Researcher: A phenylalanine sits beside a histidine in the loops that form this site on amicyanin, a copper protein from Hyphomicrobiales.

The target sequence is: MPIRSKIRTGGALAFCLVLLASPSLGAGPRVHRIGIDNLAFGPAPAGLHVNDIVEWTNSDILEHTATATDGSFDVDLPAGATGQTILKRAGSVSYVCRFHPGMKGRLEVAP

The starting design, a 73-residue helical minibinder, is: DNVNAHFKSIKKSAERMIKKRPSLSEFENFLNKLYKMGLKYAEMIGVDKKKYSKKLKKILKKYYKKYLKKMKQ

In silico complex, binder last:
């Protein structure tokens, strides 16, 4: 019979750093940026949630739009302009530029 | 269809730039950038670059003349 010592950890509670960061009270909706440059939308940001804001920035000298294919947003973006979209619904949202339908992107919005 | 939508964006962008009353060198540089972006778009959508660039140059020449006329006022 092997002798096994059961280790008594002294009563120090390793307190859990299950500090799962909960966003605290007073944090407004998060703002996520999507740039437009060289006839392309930048990468869609991760971690989008309902009520978050997408800020579109057109760095091209051409006018663009950010237009949801389901009609939920349509933002005009003259050269150098910014615009905003509030994300009102969870799910996948595809978008294009109305002047350049080959310019595409997709948002993945969590509840 | 895609070509016409793109030319609409070019025309709107040129109209806005003329309203800013840029210097001649600034406006020429702007038109050169529009030409390069137009060629990039033509490549993206697979149109004949030669035929497309001919149409694009006519549009840009029109706005160059419009700029010169406006600056004389």
């Amino acid at each position: 019979m092997p002798i096994r010592s059961k280790i008594r950890t002294g009563g120090a509670l390793a307190f859990c750093l299950v500090l799962l960061a909960s966003p605290s009270l007073g944090a407004g909706p998060r703002v996520h940026r999507i740039g437009i440059d060289n006839l392309a939308f930048g990468p869609a940001p991760a971690g989008l949630h309902v009520n978050d804001i997408v800020e579109w920035t057109n760095s091209d000298i051409l006018e663009h739009t950010a237009t949801a294919t389901d009609g939920s947003f349509d933002v005009d973006l003259p050269a150098g302009a910014t615009g905003q979209t509030i994300l009102k619904r969870a799910g996948s949202v595809s978008y294009v530029c109305r002047f350049h339908p080959g310019m595409k992107g997709r948002l993945e919005v969590a509840p | 269809d895609n070509v016409n939508a793109h030319f609409k964006s070019i025309k709107k962008s040129a109209e806005r730039m003329i309203k800013k009353r840029p210097s001649l060198s600034e406006f020429e540089n702007f038109l050169n950038k529009l030409y390069k972006m137009g060629l990039k778009y033509a490549e993206m959508i697979g149109v004949d670059k030669k035929k497309y660039s001919k149409k694009l140059k006519k549009i840009l020449k029109k706005y160059y003349k419009k700029y010169l006329k406006k600056m004389k006022q």

Modeller: Every structure and binding effect here is computed rather than measured. The binder's first helix lies along target F99, H100 and E63, while its second covers target L39, I61 and L62. Each mutant is built on, and compared with, the best design so far, the incumbent.

Researcher: Would A5→L hurt how this binder sticks to the target?

Modeller: No, it's predicted to help, and this mutant becomes the incumbent. Near the start of the first helix, alanine touches only target F99. Leucine also reaches P101, probably burying more nonpolar surface.

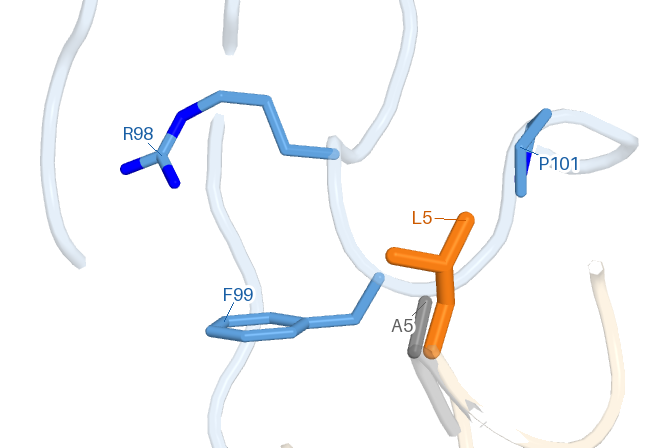
A5→L beside target R98, F99 and P101, with the old side chain gray, the new one orange and target residues blue. These views use one predicted model apiece and draw its polar contacts as dashes; the discussion ignores those that don't recur across predictions.

Researcher: Does H6→L + S9→D + K33→Q + Y41→R enhance affinity over the incumbent?

Modeller: No, predicted affinity is greatly diminished. In the incumbent, binder H6 and Y41 meet target H100, binder S9 hydrogen-bonds to the backbone of target E63, and binder K33 rests against target I61. The mutant can't be placed reliably, so its contacts are unknown and no single mutation takes the blame.

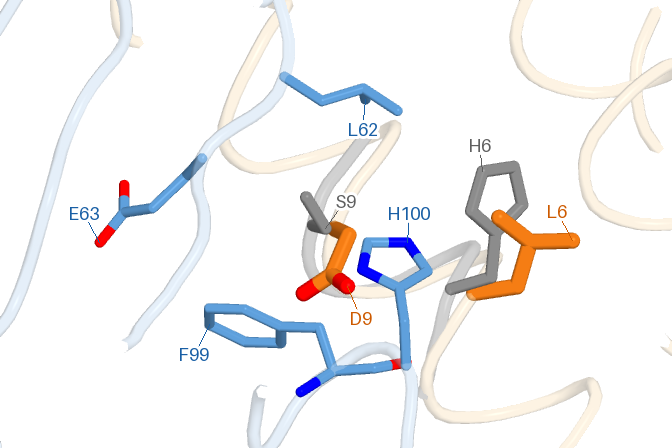
S9→D and H6→L, with the mutant laid onto the earlier pose, near target L62, E63, F99 and H100.

Researcher: Give a verdict on S9→V: tighter, looser or the same?

Modeller: Looser, by prediction. Valine touches target L62, E63 and F99 but has no hydroxyl to bond with the E63 backbone, a likely cause. Binder S13 gains a bond to the backbone of target I61, while binder L5 loses target P101, and binder K8 and K12 lose target F99.

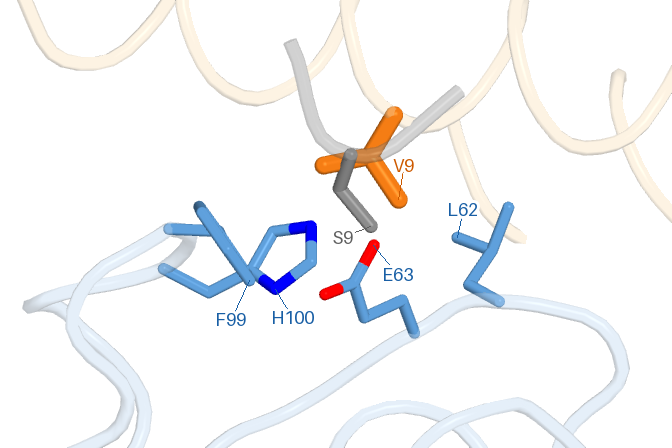
S9→V among target L62, E63, F99 and H100.

Researcher: Quick check on H6→A + E15→D: gain, loss or wash?

Modeller: A predicted gain, and both mutations carry forward. Alanine keeps the backbone hydrogen bond to target F99, giving up histidine's bond to target H100 and its contact with L62. Binder position 15 has no lasting contact either way. Lost contacts don't explain a gain; perhaps a small residue fits position 6 better, though neither mutation is isolated.

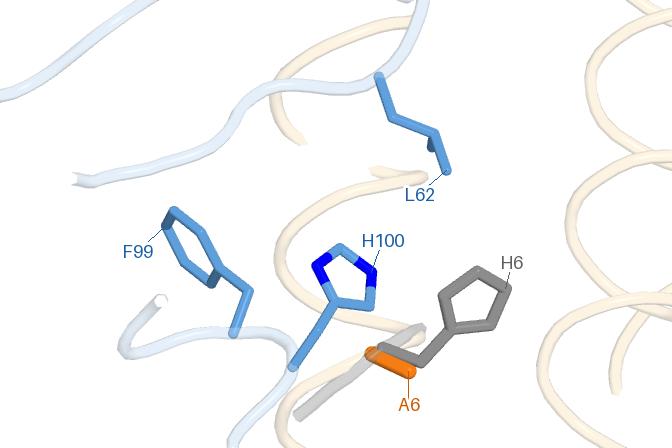
H6→A beside target L62, F99 and H100.

Researcher: Is I10→V an upgrade for binding?

Modeller: No, it's modelled as a sideways move, so the incumbent stays. Both branched side chains meet target L62, and isoleucine's extra carbon seems dispensable.

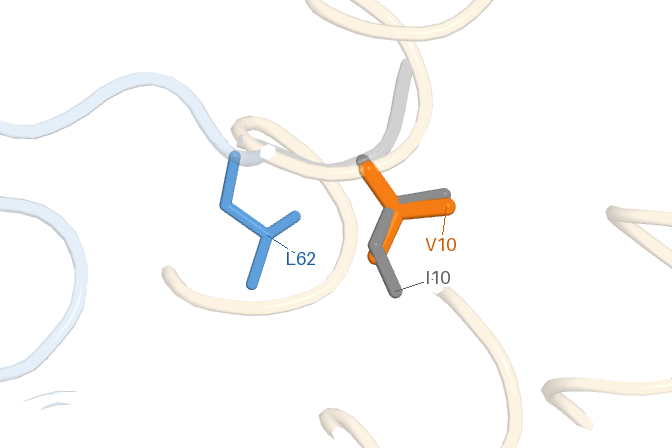
I10→V next to target L62.

Researcher: Evaluate A6→Y + K8→R: better binder, worse or equivalent?

Modeller: A far worse binder, as computed. Tyrosine reaches target L39, L62 and H100, but the backbone bond to F99 goes, and arginine loses lysine's contact with that ring. Binder L5 and S9 also leave F99, and S9 bonds to target H100 instead of the E63 backbone. New polar links from binder K12 and S13 don't compensate. The bulky tyrosine may displace the helix, though arginine could contribute.

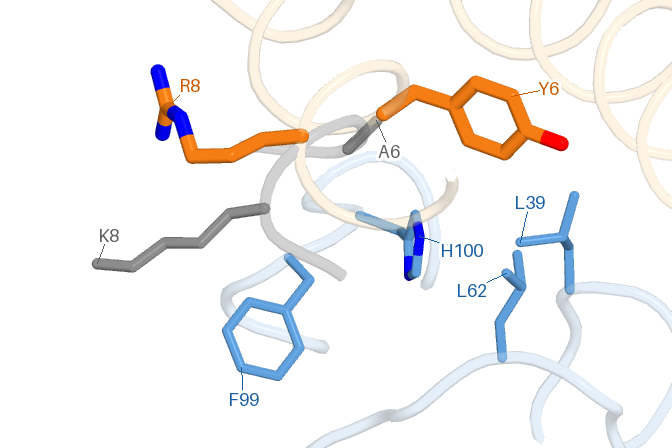
A6→Y and K8→R with target L39, L62, F99 and H100.

Researcher: Would K33→R hurt binding?

Modeller: No, the prediction shows no real effect, and lysine stays. Either residue leans from the second helix onto target I61, whose hydrocarbon side chain offers arginine's charged tip no partner.

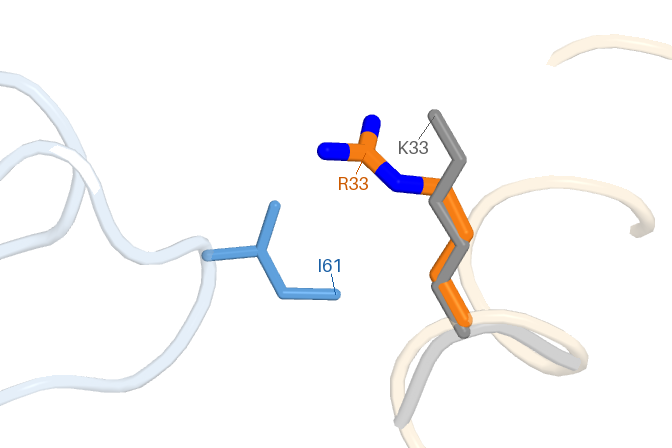
K33→R beside target I61.

Researcher: Does K12→R + K33→R show enhanced affinity?

Modeller: No, predicted affinity is comparable, so neither is adopted here. Binder R12 keeps lysine's contacts with target E63 and F99 and adds a salt bridge to E63, while binder R33 still meets target I61. Surface salt bridges often yield little because water competes for the charges.

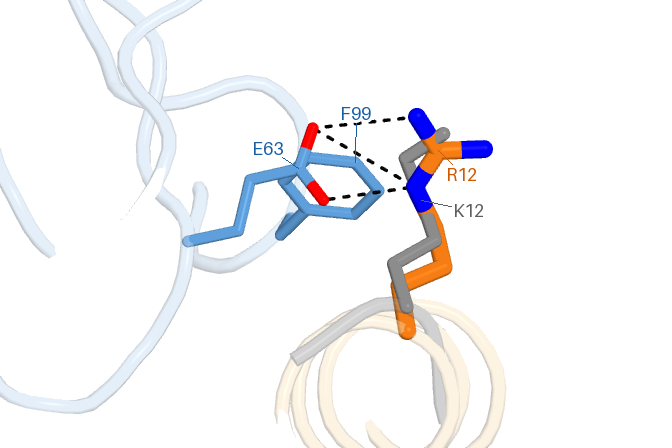
K12→R with target E63 and F99.

Researcher: Your verdict on K8→E + I10→V + K12→R + L34→A?

Modeller: Tighter, in the prediction, making this the incumbent. Binder E8 still touches target F99, binder V10 still meets target L62, and binder R12 forms its salt bridge with target E63. Alanine at 34 nearly abandons leucine's contacts with target I61 and L62, and binder M37 loses I61. The mutations at 10 and 12 look neutral in earlier mutants, which points toward the other two or the combination, but the contacts don't settle it.

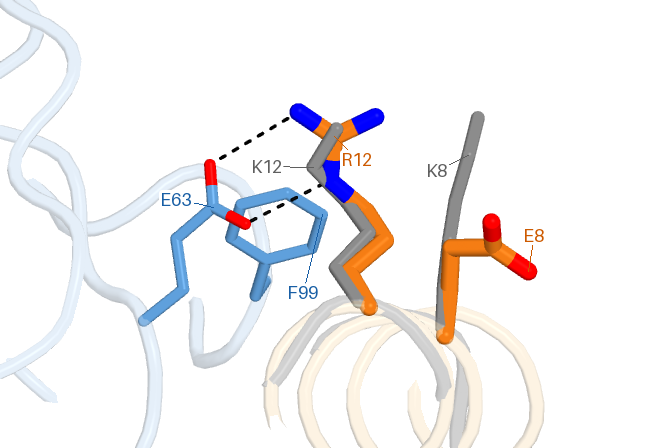
K12→R and K8→E beside target E63 and F99.

Researcher: Gain, loss or wash for N2→L + R16→E + K33→S + K40→V?

Modeller: A large predicted loss. Binder R16 forms a salt bridge with target E63 and touches P78; glutamate does neither and may be repelled by E63. Valine at 40 keeps target L39 but drops N38. Binder positions 2 and 33 retain target P101 and I61, respectively. The charge reversal is a plausible cause, but it isn't isolated.

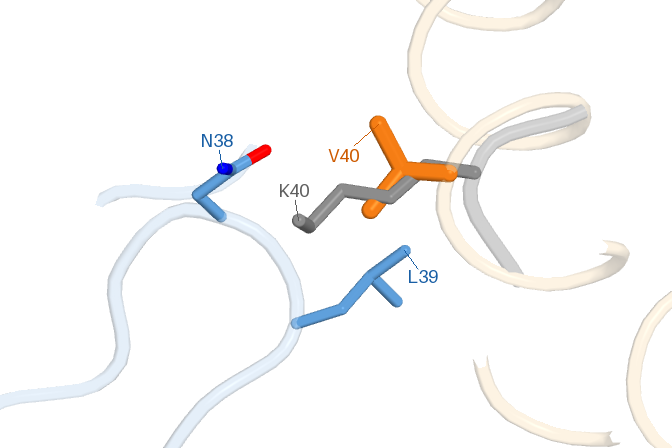
K40→V near target N38 and L39.

Researcher: Is S9→N + Y41→S an upgrade over the incumbent?

Modeller: No, it's a steep predicted downgrade. Binder Y41, on the second helix, lies against target L39 and H100 and hydrogen-bonds to the G102 backbone; serine loses the bond and only grazes those side chains. Asparagine at 9 keeps the bond to target E63 and adds one to H100. Yet binder L5 leaves target F99 and P101, and binder A6 loses its backbone bond, suggesting the first helix shifts.

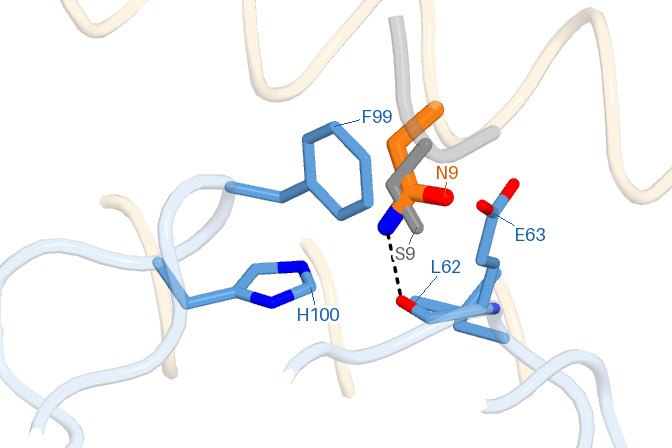
S9→N among target L62, E63, F99 and H100.

Researcher: Is N2→D + A6→S + Y67→F + K72→Q better, worse or equivalent?

Modeller: Equivalent, as modelled, so the incumbent holds. Aspartate touches target P101 as asparagine does, and serine preserves the backbone bond to target F99, consistent with position 6 accepting small residues. Binder positions 67 and 72, on the third helix, make no persistent contact before or after.

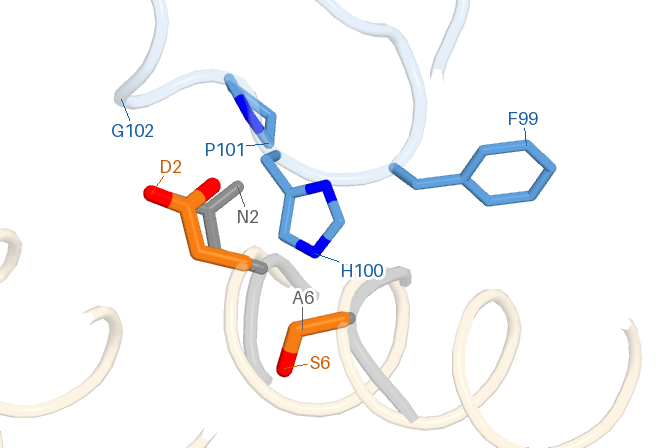
N2→D and A6→S with target F99, H100, P101 and G102.

Researcher: Would N2→D + E8→Y + S9→N + Y41→Q hurt binding?

Modeller: Yes, it's predicted to hurt badly. Binder positions 2 and 8 keep target P101 and F99, but glutamine at 41 retains only target H100, losing L39 and the G102 bond. Asparagine at 9 again adds a bond to H100, while binder L5 and A6 again lose their hold. Both mutants with this pattern change 9 and 41 together, so their effects can't be separated.

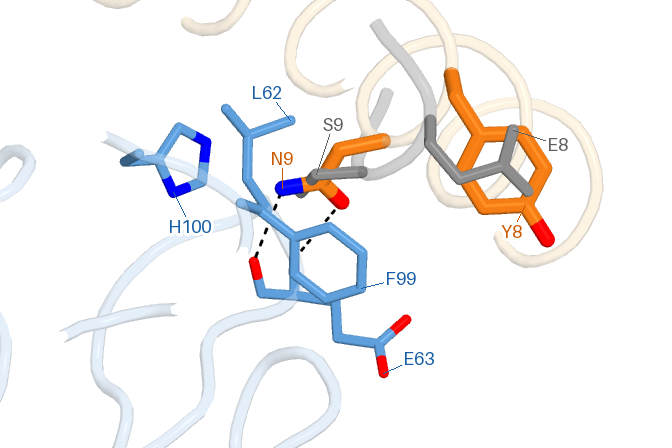
S9→N and E8→Y near target L62, E63, F99 and H100.

Researcher: Tighter, looser or the same with L5→F?

Modeller: The same, by prediction, and leucine stays. Phenylalanine keeps target F99 but misses P101. Its broader surface may make up the difference.

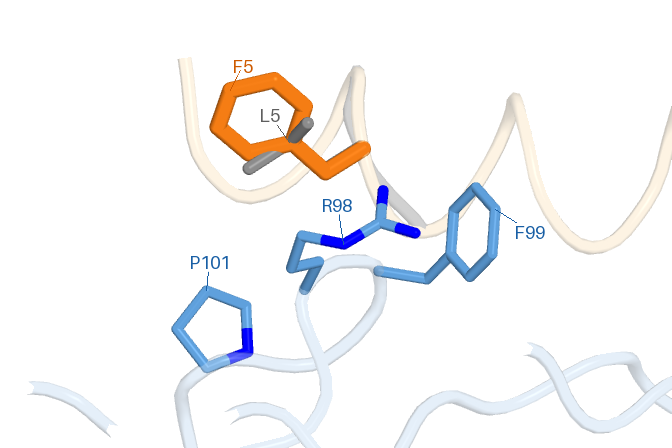
L5→F beside target R98, F99 and P101.

Researcher: Quick check on L5→M + S9→A + M37→I + M44→V: gain, loss or wash?

Modeller: A predicted loss. Methionine at 5 misses target P101, and alanine at 9 loses the bond to the backbone of target E63. On the second helix, isoleucine at 37 trades target D60 for I61, and valine at 44 no longer reaches target L39. Binder K40 gains a bond to the backbone of target N38. The missing hydroxyl echoes S9→V, but any of these mutations could contribute.

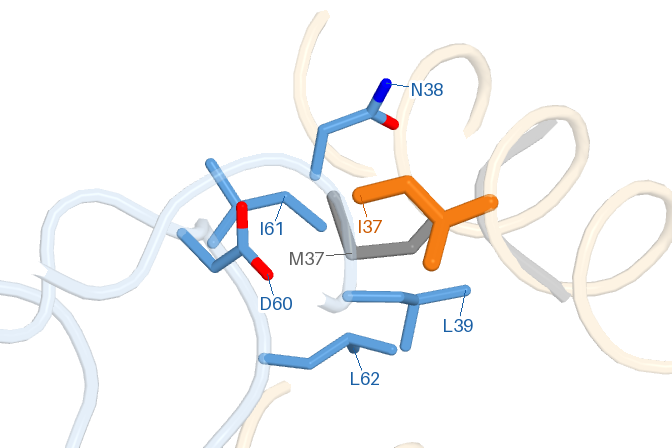
M37→I with target N38, L39, D60, I61 and L62.

Researcher: Is R12→I + M37→L an upgrade?

Modeller: No, it's computed as a sideways move and isn't kept. Isoleucine touches target E63 and F99 without the salt bridge, again suggesting that this bridge matters little. Leucine adds target N38 and I61 to methionine's L39, D60 and L62, while binder V10 loses L62.

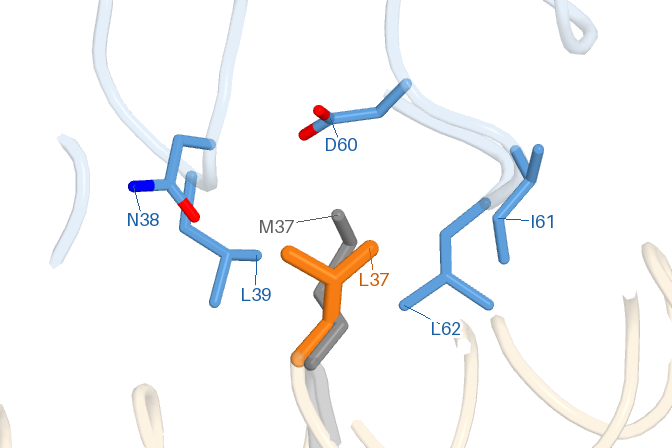
M37→L with target N38, L39, D60, I61 and L62.

Researcher: Evaluate K11→R + K33→Q + Y52→E + Y64→L.

Modeller: Equivalent in predicted binding, so nothing carries forward. Only position 33 steadily touches the target, and glutamine meets target I61 as lysine does. Elsewhere, binder M37 regains I61, and binder Y41 leans toward target G102 and off L39.

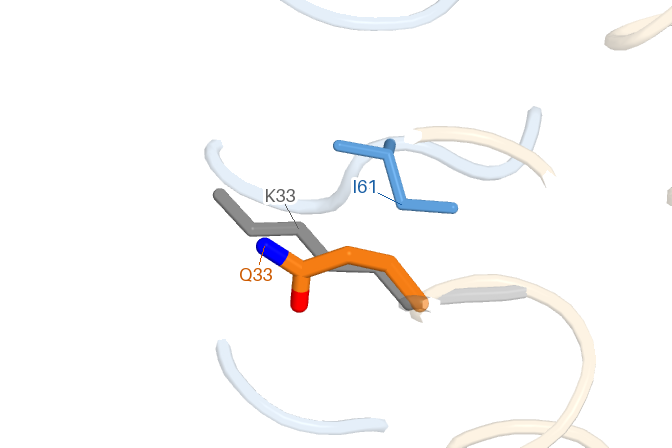
K33→Q next to target I61.

Researcher: Would E43→K hurt how the binder sticks?

Modeller: No, no real effect is expected, and glutamate stays. Neither residue at this second-helix position stays in touch with the target, which probably explains why the charge can flip.

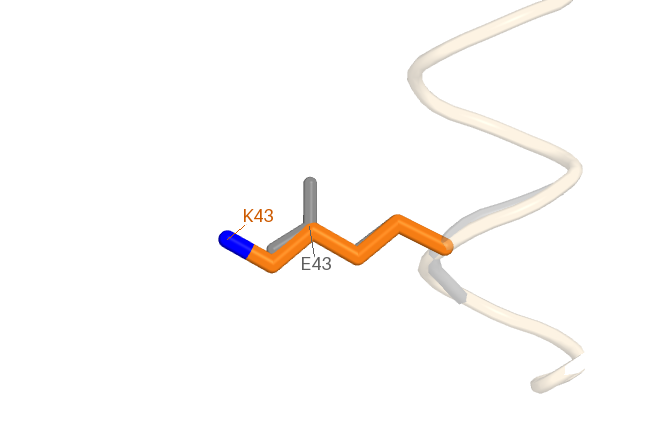
E43→K, with the old binder laid onto the new pose and no target residue close enough to draw.

Researcher: Which design is best overall?

Modeller: The one carrying A5→L + H6→A + K8→E + I10→V + K12→R + E15→D + L34→A. It is predicted to bind far better than the start, with a confidently modelled interface.

Its sequence is: DNVNLAFESVKRSADRMIKKRPSLSEFENFLNKAYKMGLKYAEMIGVDKKKYSKKLKKILKKYYKKYLKKMKQ

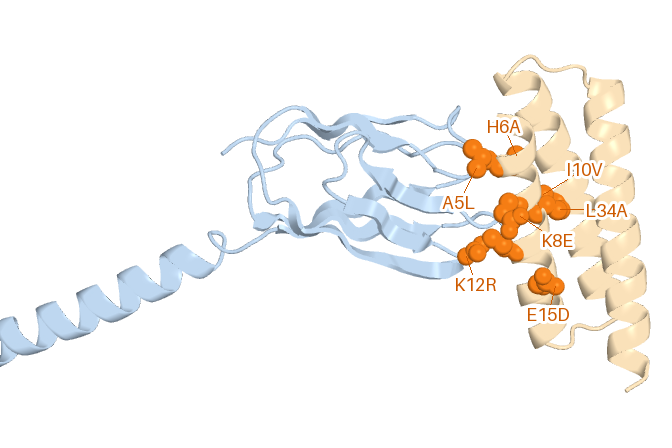
The final complex, with the target pale blue, the binder pale orange and side chains that differ from the start as orange spheres.

Researcher: What does this target want from a binder?

Modeller: The predictions favor a first helix seated closely against target F99 and E63. On the binder, that means a sizeable nonpolar residue at 5, alanine or serine at 6 with its backbone bonded to F99, and valine or isoleucine at 10 against target L62. Binder S9 and S13 bond to the E63 backbone, and binder R16 pairs with its charge, though 13 is never varied and 16 changes only alongside other positions.

On the second helix, they favor keeping binder Y41 against target L39, H100 and G102, with methionine or leucine at 37 and the long binder side chains K40 and M44 around L39. That evidence also comes from combined mutations. Binder positions 12 and 33 are more permissive.

They argue against replacing binder S9 and, less directly, against a bulky residue at 6, an acid at 16 or a smaller polar residue at 41. Added contacts are no guarantee of better predicted binding, especially when the backbone bond to target F99 is lost.